Engineer: The target is a DM13 domain-containing protein from an unclassified Leptolyngbya, possibly just one domain of it, and the binder is a 92-residue minibinder.

Target: MSTFSGLEGHTTTGSIGVAVIAGVGGDLAFQNFQTDADTSDLRAYLTIRGDLSKRTVDLGALQQTSGSFNVPFPDDTDISLFNVLIVKSGDRCIGKAHIA

Starting binder: SNGAAYIIVMDGKDANGEPALTITMRDENGKEETYTIAQSHPKYVEKIKELNREALKEVRANPKDAAAVREKYEKKFKAIIKAYEEQVAKEQ

A model of the two together, with the target as the first chain:
């Protein structure tokens, strides 16, 4: 399910999809994203099964921290290798979502 | 804004609350349509996922032509969706 689950005691909601976007970057679509975690330092990572110690793609700081927005991944990323998106607030994992 | 045109594929639910793949397409005029393919039809679900990965690769290879690529793939998505809907109709 592409719906966010909260982690480390946080409530994080919303969903993600894989998007093709004409004229604008961003290949992951965050939909109705919300979190009760501190949003001053949110970052997103593509992972294999949520494991940050293995191969990951650092998607960088989220430019928008709530609502619906798109986040690009690097052009050379084979998205099919990754199945869980992790969002961190600082050093804490605050949400995860399965990638369809 | 006038808004980006896009195609978004994600897991969701159909109108009856059953597991489905959702396909949302927004054209260059901002018209948005959403379709569902039940997870009980995995051939069609996989065809959509494969097509979406193909579209992403082509958009990335042809960034100046992204709008044309999106329109091309919109037609391909709709063809698969039509075939799925015809199959479901035969089953009823």
């Amino acid at each position: 399910m592409s719906t966010f689950s909260g982690l480390e005691g946080h409530t994080t909601t919303g969903s993600i999809g894989v998007a093709v976007i004409a004229g604008v970057g961003g290949d992951l679509a965050f939909q109705n994203f919300q979190t009760d975690a501190d949003t001053s330092d949110l970052r997103a990572y593509l992972t294999i099964r949520g494991d940050l110690s293995k191969r990951t793609v650092d998607l960088g700081a989220l430019q928008q921290t709530s609502g619906s927005f798109n986040v690009p991944f690097p052009d050379d990323t084979d998205i099919s290798l990754f199945n869980v998106l992790i969002v961190k607030s600082g050093d804490r994992c605050i949400g995860k979502a399965h990638i369809a | 804004s006038n808004g980006a045109a896009y195609i978004i594929v994600m897991d969701g639910k159909d109108a009856n609350g059953e597991p489905a793949l959702t396909i949302t397409m927004r054209d260059e005029n901002g018209k948005e349509e959403t379709y569902t393919i039940a997870q009980s039809h995995p051939k069609y679900v996989e065809k959509i996922k494969e097509l979406n990965r193909e579209a992403l690769k082509e958009v990335r290879a042809n960034p100046k032509d992204a709008a044309a690529v999106r329109e091309k793939y919109e037609k391909k998505f709709k063809a698969i969706i039509k075939a799925y809907e015809e199959q479901v109709a035969k089953e009823q």

Where is the site?

Analyst: It spans the target's strand from Ser15 to Ile21, the residues just after it, the stretch from Phe73 to Ser80, and the C-terminus. Every structure and binding outcome here comes from prediction, not measurement.

Engineer: The starting binder is our template. What do K49H and R53H, in its first helix, do?

Analyst: The template has no reliable placement, so neither old residue has known partners. Predicted binding is about unchanged, and the mutant is equally unsettled.

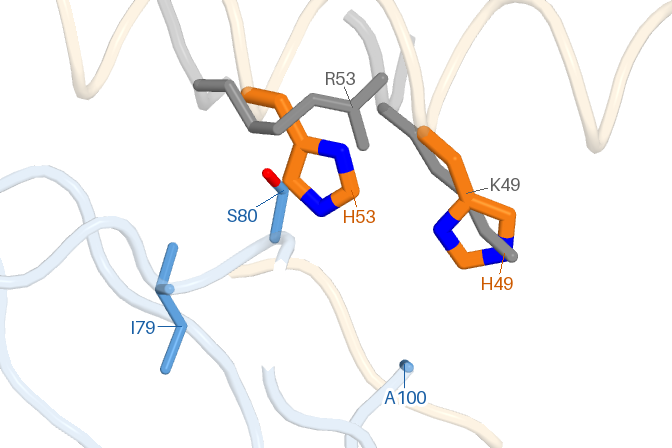
K49H and R53H with target Ile79, Ser80 and Ala100; in close-ups, old side chains are gray, new ones orange and target residues blue. Only one of the repeated predictions is pictured each time, with dashes for its possible hydrogen bonds; the description keeps to bonds found in a majority of the models.

Engineer: And K49L with R60D, on the same helix?

Analyst: Again there are no known contacts to start from. The pair is predicted to bind worse. It removes positive charge, but with the placement still uncertain, the cause is unclear.

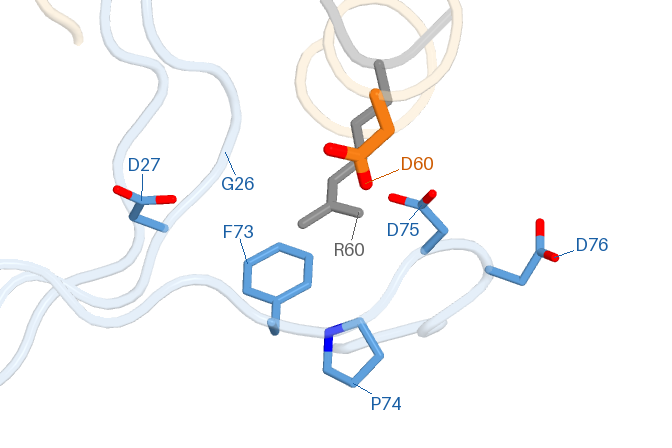
R60D with target Phe73, Pro74 and Asp75.

Engineer: What about R53N and L56I?

Analyst: Neither Arg53 nor Leu56 has a defined partner. The mutant is a large predicted gain and becomes the template. It now docks convincingly, with Ile56 against target Val20, Gly26 and Phe73, and Asn53 brushing target Ile79 and Ser80. Branched isoleucine plausibly suits that hydrophobic patch, though the credit belongs to the pair.

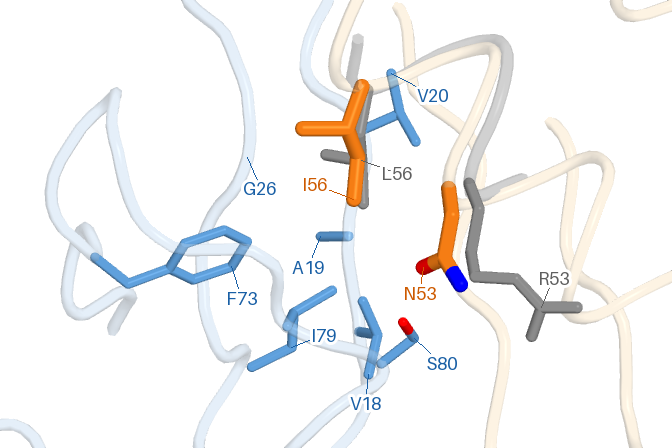
R53N and L56I with target Val20, Phe73, Ile79 and Ser80.

Engineer: Next, K13R and V59M?

Analyst: Lys13, in a loop, rests on target Met1, and helical Val59 on target Val20. The pair is predicted to bind better and is carried forward. Arg13 keeps the same partner, while Met59 also reaches target Ala22 and Gly25. That longer reach may help, but it isn't tested alone.

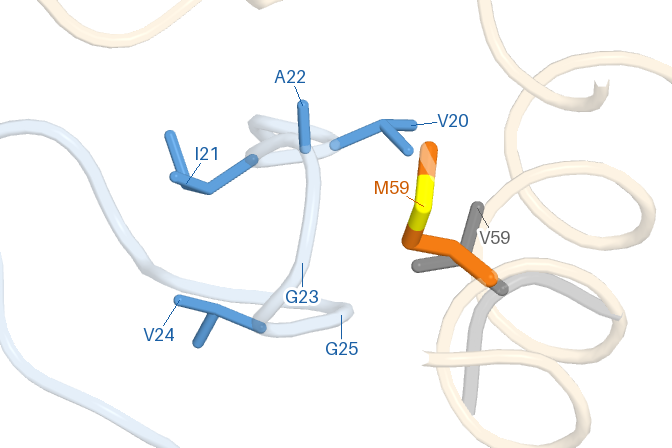
V59M with target Val20, Ala22 and Gly25.

Engineer: What does M10I do in the binder's first strand?

Analyst: Met10 lies across target Ser15, Ile16, Gly17 and Gln31. The mutation is predicted to destabilize the complex greatly. Ile10 loses Ser15, and although binder Asp11 gains a hydrogen bond to target Ser2, the shorter, branched side chain probably fits this surface less well.

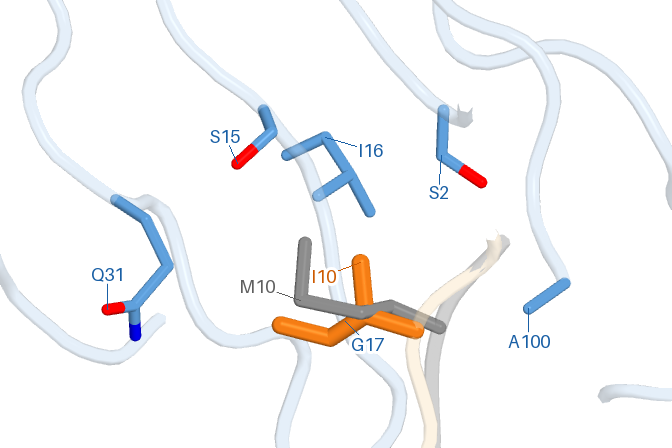
M10I with target Ser15, Ile16, Gly17 and Gln31.

Engineer: Suppose M10I comes with A66L?

Analyst: Met10 has those same partners, and Ala66, in the second helix, touches target Ala22. This mutant is predicted to bind far worse and has no dependable docking. M10I is already costly alone, so leucine's share is uncertain.

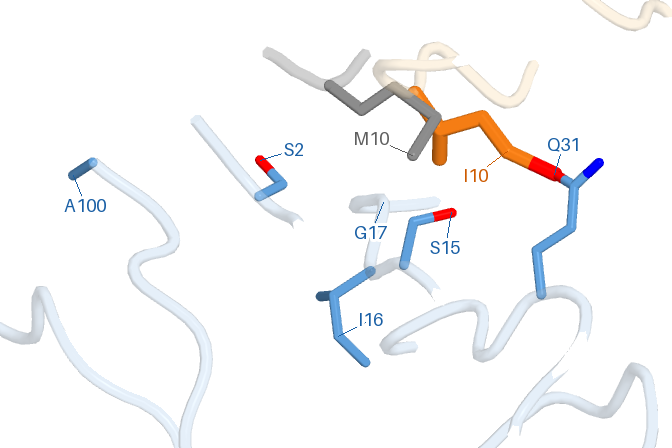
M10I with target Ser15, Ile16 and Gln31.

Engineer: How about I7V and I8M, along the first strand?

Analyst: Ile7 makes a backbone hydrogen bond with target Val20, and Ile8 covers target Gly17, Ala19 and Ala29. The result is a large predicted loss. Val7 keeps the bond, Met8 trades Ala29 for target Gln31, and binder Arg60 loses its salt bridge to target Asp75. Altered strand packing may shift the whole binder.

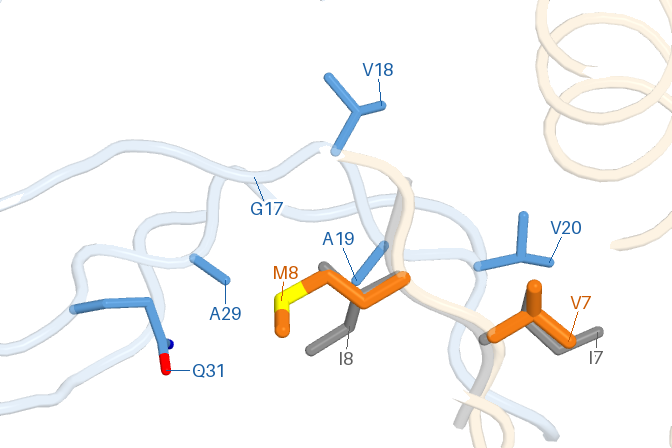
I7V and I8M with target Ala19, Val20, Ala29 and Gln31.

Engineer: And A55L alone?

Analyst: Ala55, in the first helix, sits against target Val20. Leucine is predicted to destabilize the complex severely, leaving no trustworthy placement. There is probably too little room for it.

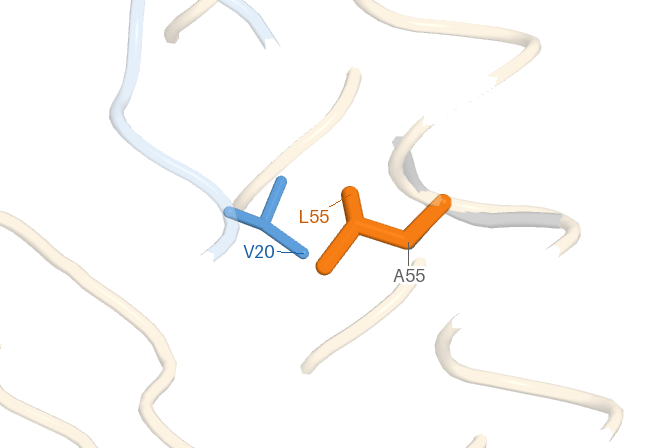
A55L, overlaid on the template's pose, with target Val20.

Engineer: What happens with D11V?

Analyst: Asp11, in the first strand, contacts target Ala100. The mutant is predicted to bind better and becomes the template. Val11 lies against target His98, Ile99 and Ala100. Binder Val9 and Leu21 also meet Ala100, and Asn53 gains a hydrogen bond to target Asp78, though Ile8 leaves target Ala29. Valine favors strands and likely suits this largely nonpolar surface better than a charge does.

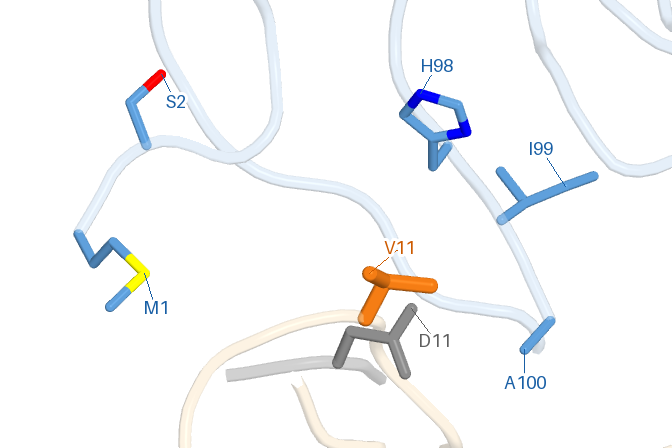
D11V with target His98, Ile99 and Ala100.

Engineer: What of A5F with A55I?

Analyst: Ala5, in a loop, forms a backbone hydrogen bond with target Ala22, and Ala55 touches target Val20. Together they bring a large predicted loss. Both contacts survive, but binder Asn52 loses its hydrogen bond to the target Val18 backbone, and Met59 leaves target Ile21. Crowding at 55 would fit the leucine result, though Phe5 may contribute.

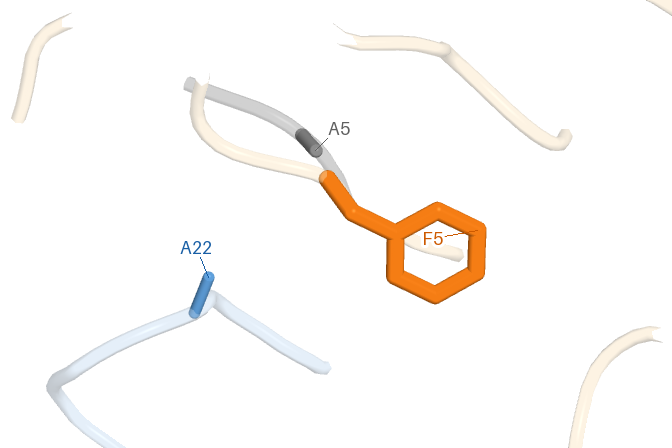
A5F with target Ala22.

Engineer: And I8M with M10L?

Analyst: Ile8 now touches target Gly17 and Ala19, and Met10 touches target Ser15 and Ile16. The pair is predicted to bind worse. Met8 adds target Gln31, while Leu10 exchanges Ser15 for Gly17. Leucine may lack methionine's reach, but either mutation could be responsible.

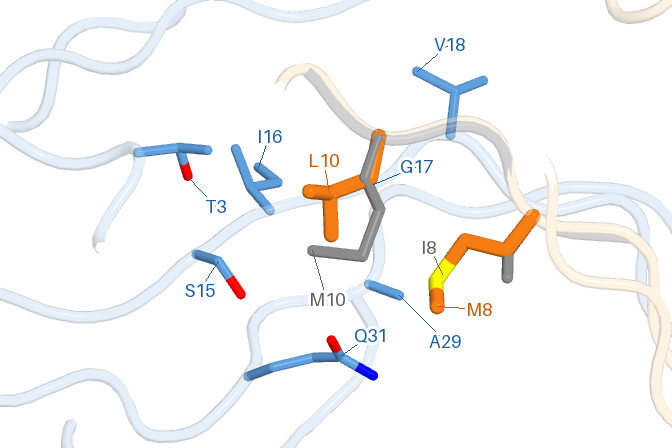
I8M and M10L with target Ser15, Ile16, Gly17 and Gln31.

Engineer: Back on the first helix, what about I56M and K57R?

Analyst: Ile56 nestles against target Val20, Gly26 and Phe73, and Lys57 grazes target Thr77. This is a predicted loss. Met56 adds target Val18, and Arg57 has no lasting partner. Binder Asn53 gains a hydrogen bond to target Ser80, but loses its bond to the target Ile79 backbone and its packing against target Asp78, so the helix may sit differently.

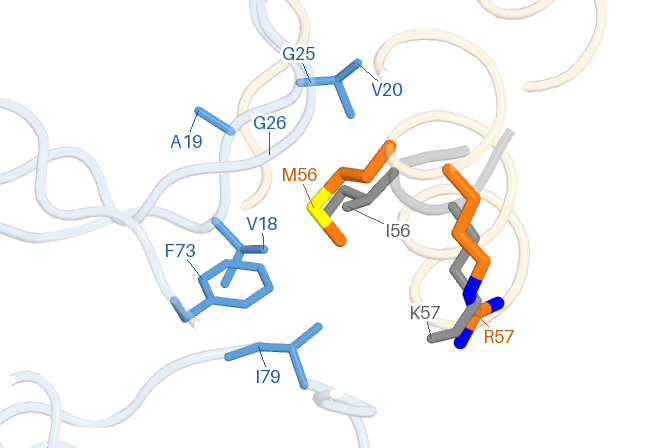
I56M and K57R with target Val18, Val20 and Phe73.

Engineer: And I56M paired with K49N?

Analyst: Ile56 starts on that same patch, and Lys49 touches target Ala100. The mutant is predicted to bind far worse. Asn49 keeps its partner, but Met56 trades target Val20 for Ile79, and binder Asn53 again loses packing and its bond to that residue's backbone. The repeat suggests methionine at 56 unsettles Asn53, though neither mutant isolates it.

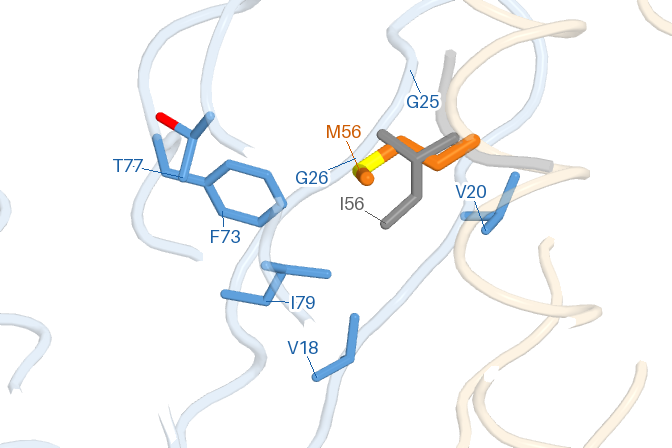
I56M with target Val20, Phe73 and Ile79.

Engineer: What does M10Y do?

Analyst: Met10 rests on target Ser15 and Ile16. Tyrosine is predicted to destabilize the complex. It touches target Ile16, Gly17 and Gln31 but, like isoleucine and leucine, misses Ser15. A flexible, unbranched chain seems to fit best here.

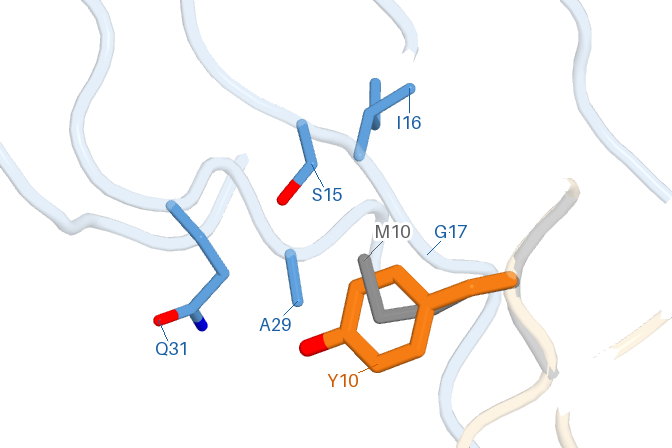
M10Y with target Ser15, Ile16, Gly17 and Gln31.

Engineer: How do Y6M and R13F fare?

Analyst: Tyr6, in the first strand, leans on target Ile21, and Arg13 only skims target Met1. Predicted binding stays about level, so the template stands. Met6 keeps Ile21 and Phe13 settles against Met1, suggesting some tolerance at both positions.

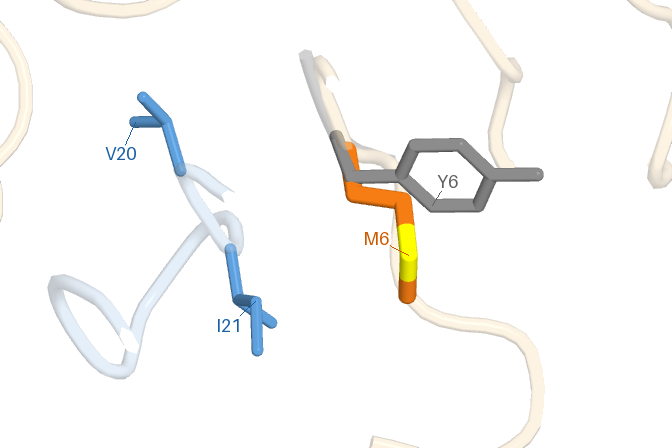
Y6M with target Val20 and Ile21.

Engineer: And K57Y with R60K?

Analyst: Lys57 lightly touches target Thr77. Arg60 lies against target Gly25, Phe73 and Asp75, hydrogen-bonds to the backbones of target Gly26, Phe73 and Pro74, and forms a salt bridge with Asp75. The prediction is essentially unchanged, and the template stays. Lys60 keeps only the salt bridge, while Tyr57 rests on Thr77 and bonds to its backbone, perhaps offsetting what is lost.

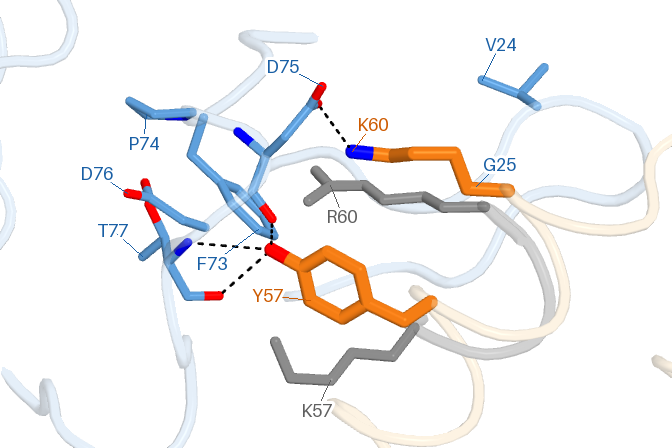
K57Y and R60K with target Phe73, Asp75 and Thr77.

Engineer: What about I7K and V11L?

Analyst: Ile7 meets target Val20 through both packing and a backbone bond, and Val11 covers target His98, Ile99 and Ala100. The pair is a large predicted loss, with no credible docking. Lysine may put charge against a hydrophobic surface, and both mutations remove branched residues that favor strands.

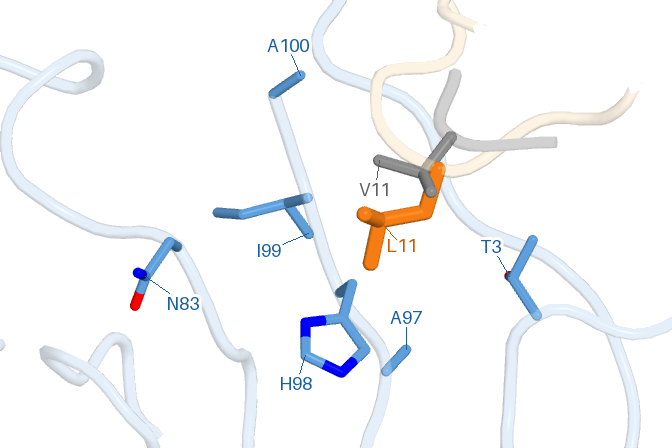
V11L, overlaid on the template's pose, with target His98, Ile99 and Ala100.

Engineer: And I8A with G12N?

Analyst: Ile8 covers target Gly17 and Ala19, and Gly12, in a loop, has slight contact with target Met1. The mutant is predicted to bind much worse. Ala8 keeps only Ala19, Asn12 presses against Met1, and binder Met59 loses target Ile21. Reduced packing could explain it, as could losing glycine's flexibility.

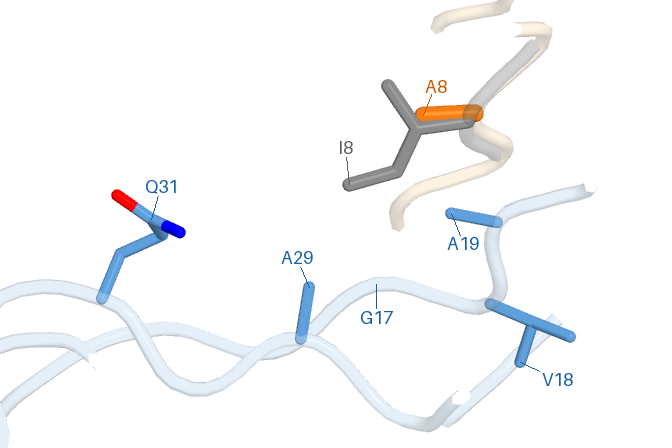
I8A with target Gly17 and Ala19.

Engineer: What do A4R and M59V do?

Analyst: Ala4, in a loop, brushes target Ile21, and Met59 spans target Val20, Ile21, Ala22 and Gly25. The pair is predicted to destabilize the complex strongly. Arg4 contacts target Ile21 and Val24 and bonds to the Ala22 backbone, but Val59 misses Ile21 and binder Arg60 leaves Gly25. That fits a need for length at 59, though Arg4 may share the blame.

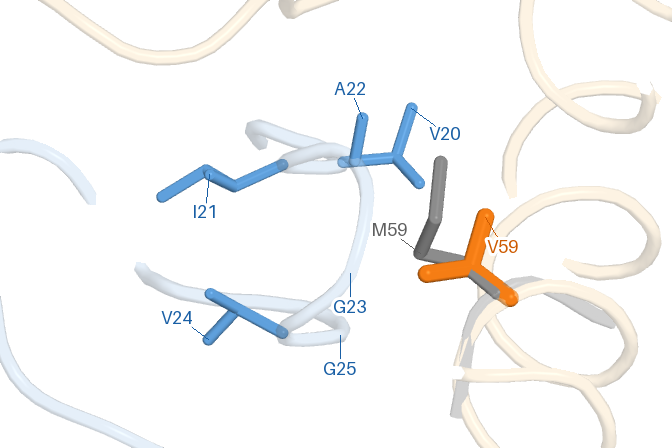
A4R and M59V are tested together, with M59V drawn beside target Val20, Ile21, Ala22 and Gly25.

Engineer: Which design comes out best overall?

Analyst: The template carrying D11V, K13R, R53N, L56I and V59M. It is predicted to bind far better than the start, with a confidently modelled interface.

Final binder: SNGAAYIIVMVGRDANGEPALTITMRDENGKEETYTIAQSHPKYVEKIKELNNEAIKEMRANPKDAAAVREKYEKKFKAIIKAYEEQVAKEQ

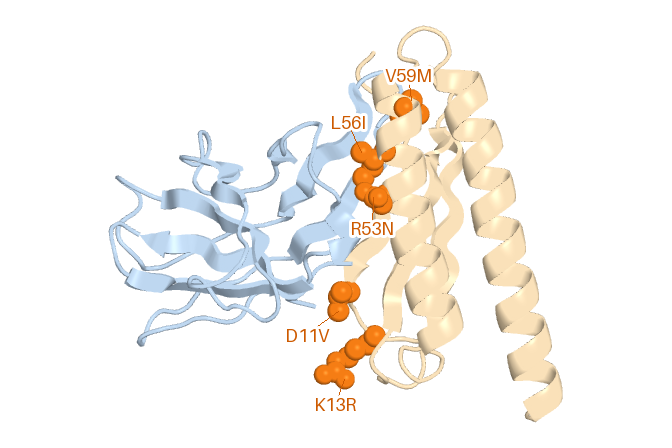
The final complex, with the target pale blue, the binder pale orange and side chains that differ from the start as orange spheres.

Engineer: So what does this target want from a binder?

Analyst: The predictions favor a strand and a helix working together. Binder Ala5, Ile7 and Val9 pair backbones with target Ala22, Val20 and Val18. Along that strand, they favor isoleucine at 7 and 8, flexible methionine at 10, and valine at 11 against the target's C-terminus.

On the helix, they favor small Ala55, branched Ile56 and long Met59 around target Val20. Asn52 and Asn53 supply hydrogen bonds, and a positive residue at 60 meets target Asp75. Positions 6, 13 and 57 look more tolerant.

They disfavor extra bulk at 55, branched or aromatic replacements at 10, and aspartate at 11. On evidence from paired mutations only, they also disfavor charge at 7, alanine at 8, methionine at 8 or 56, and a shorter side chain at 59.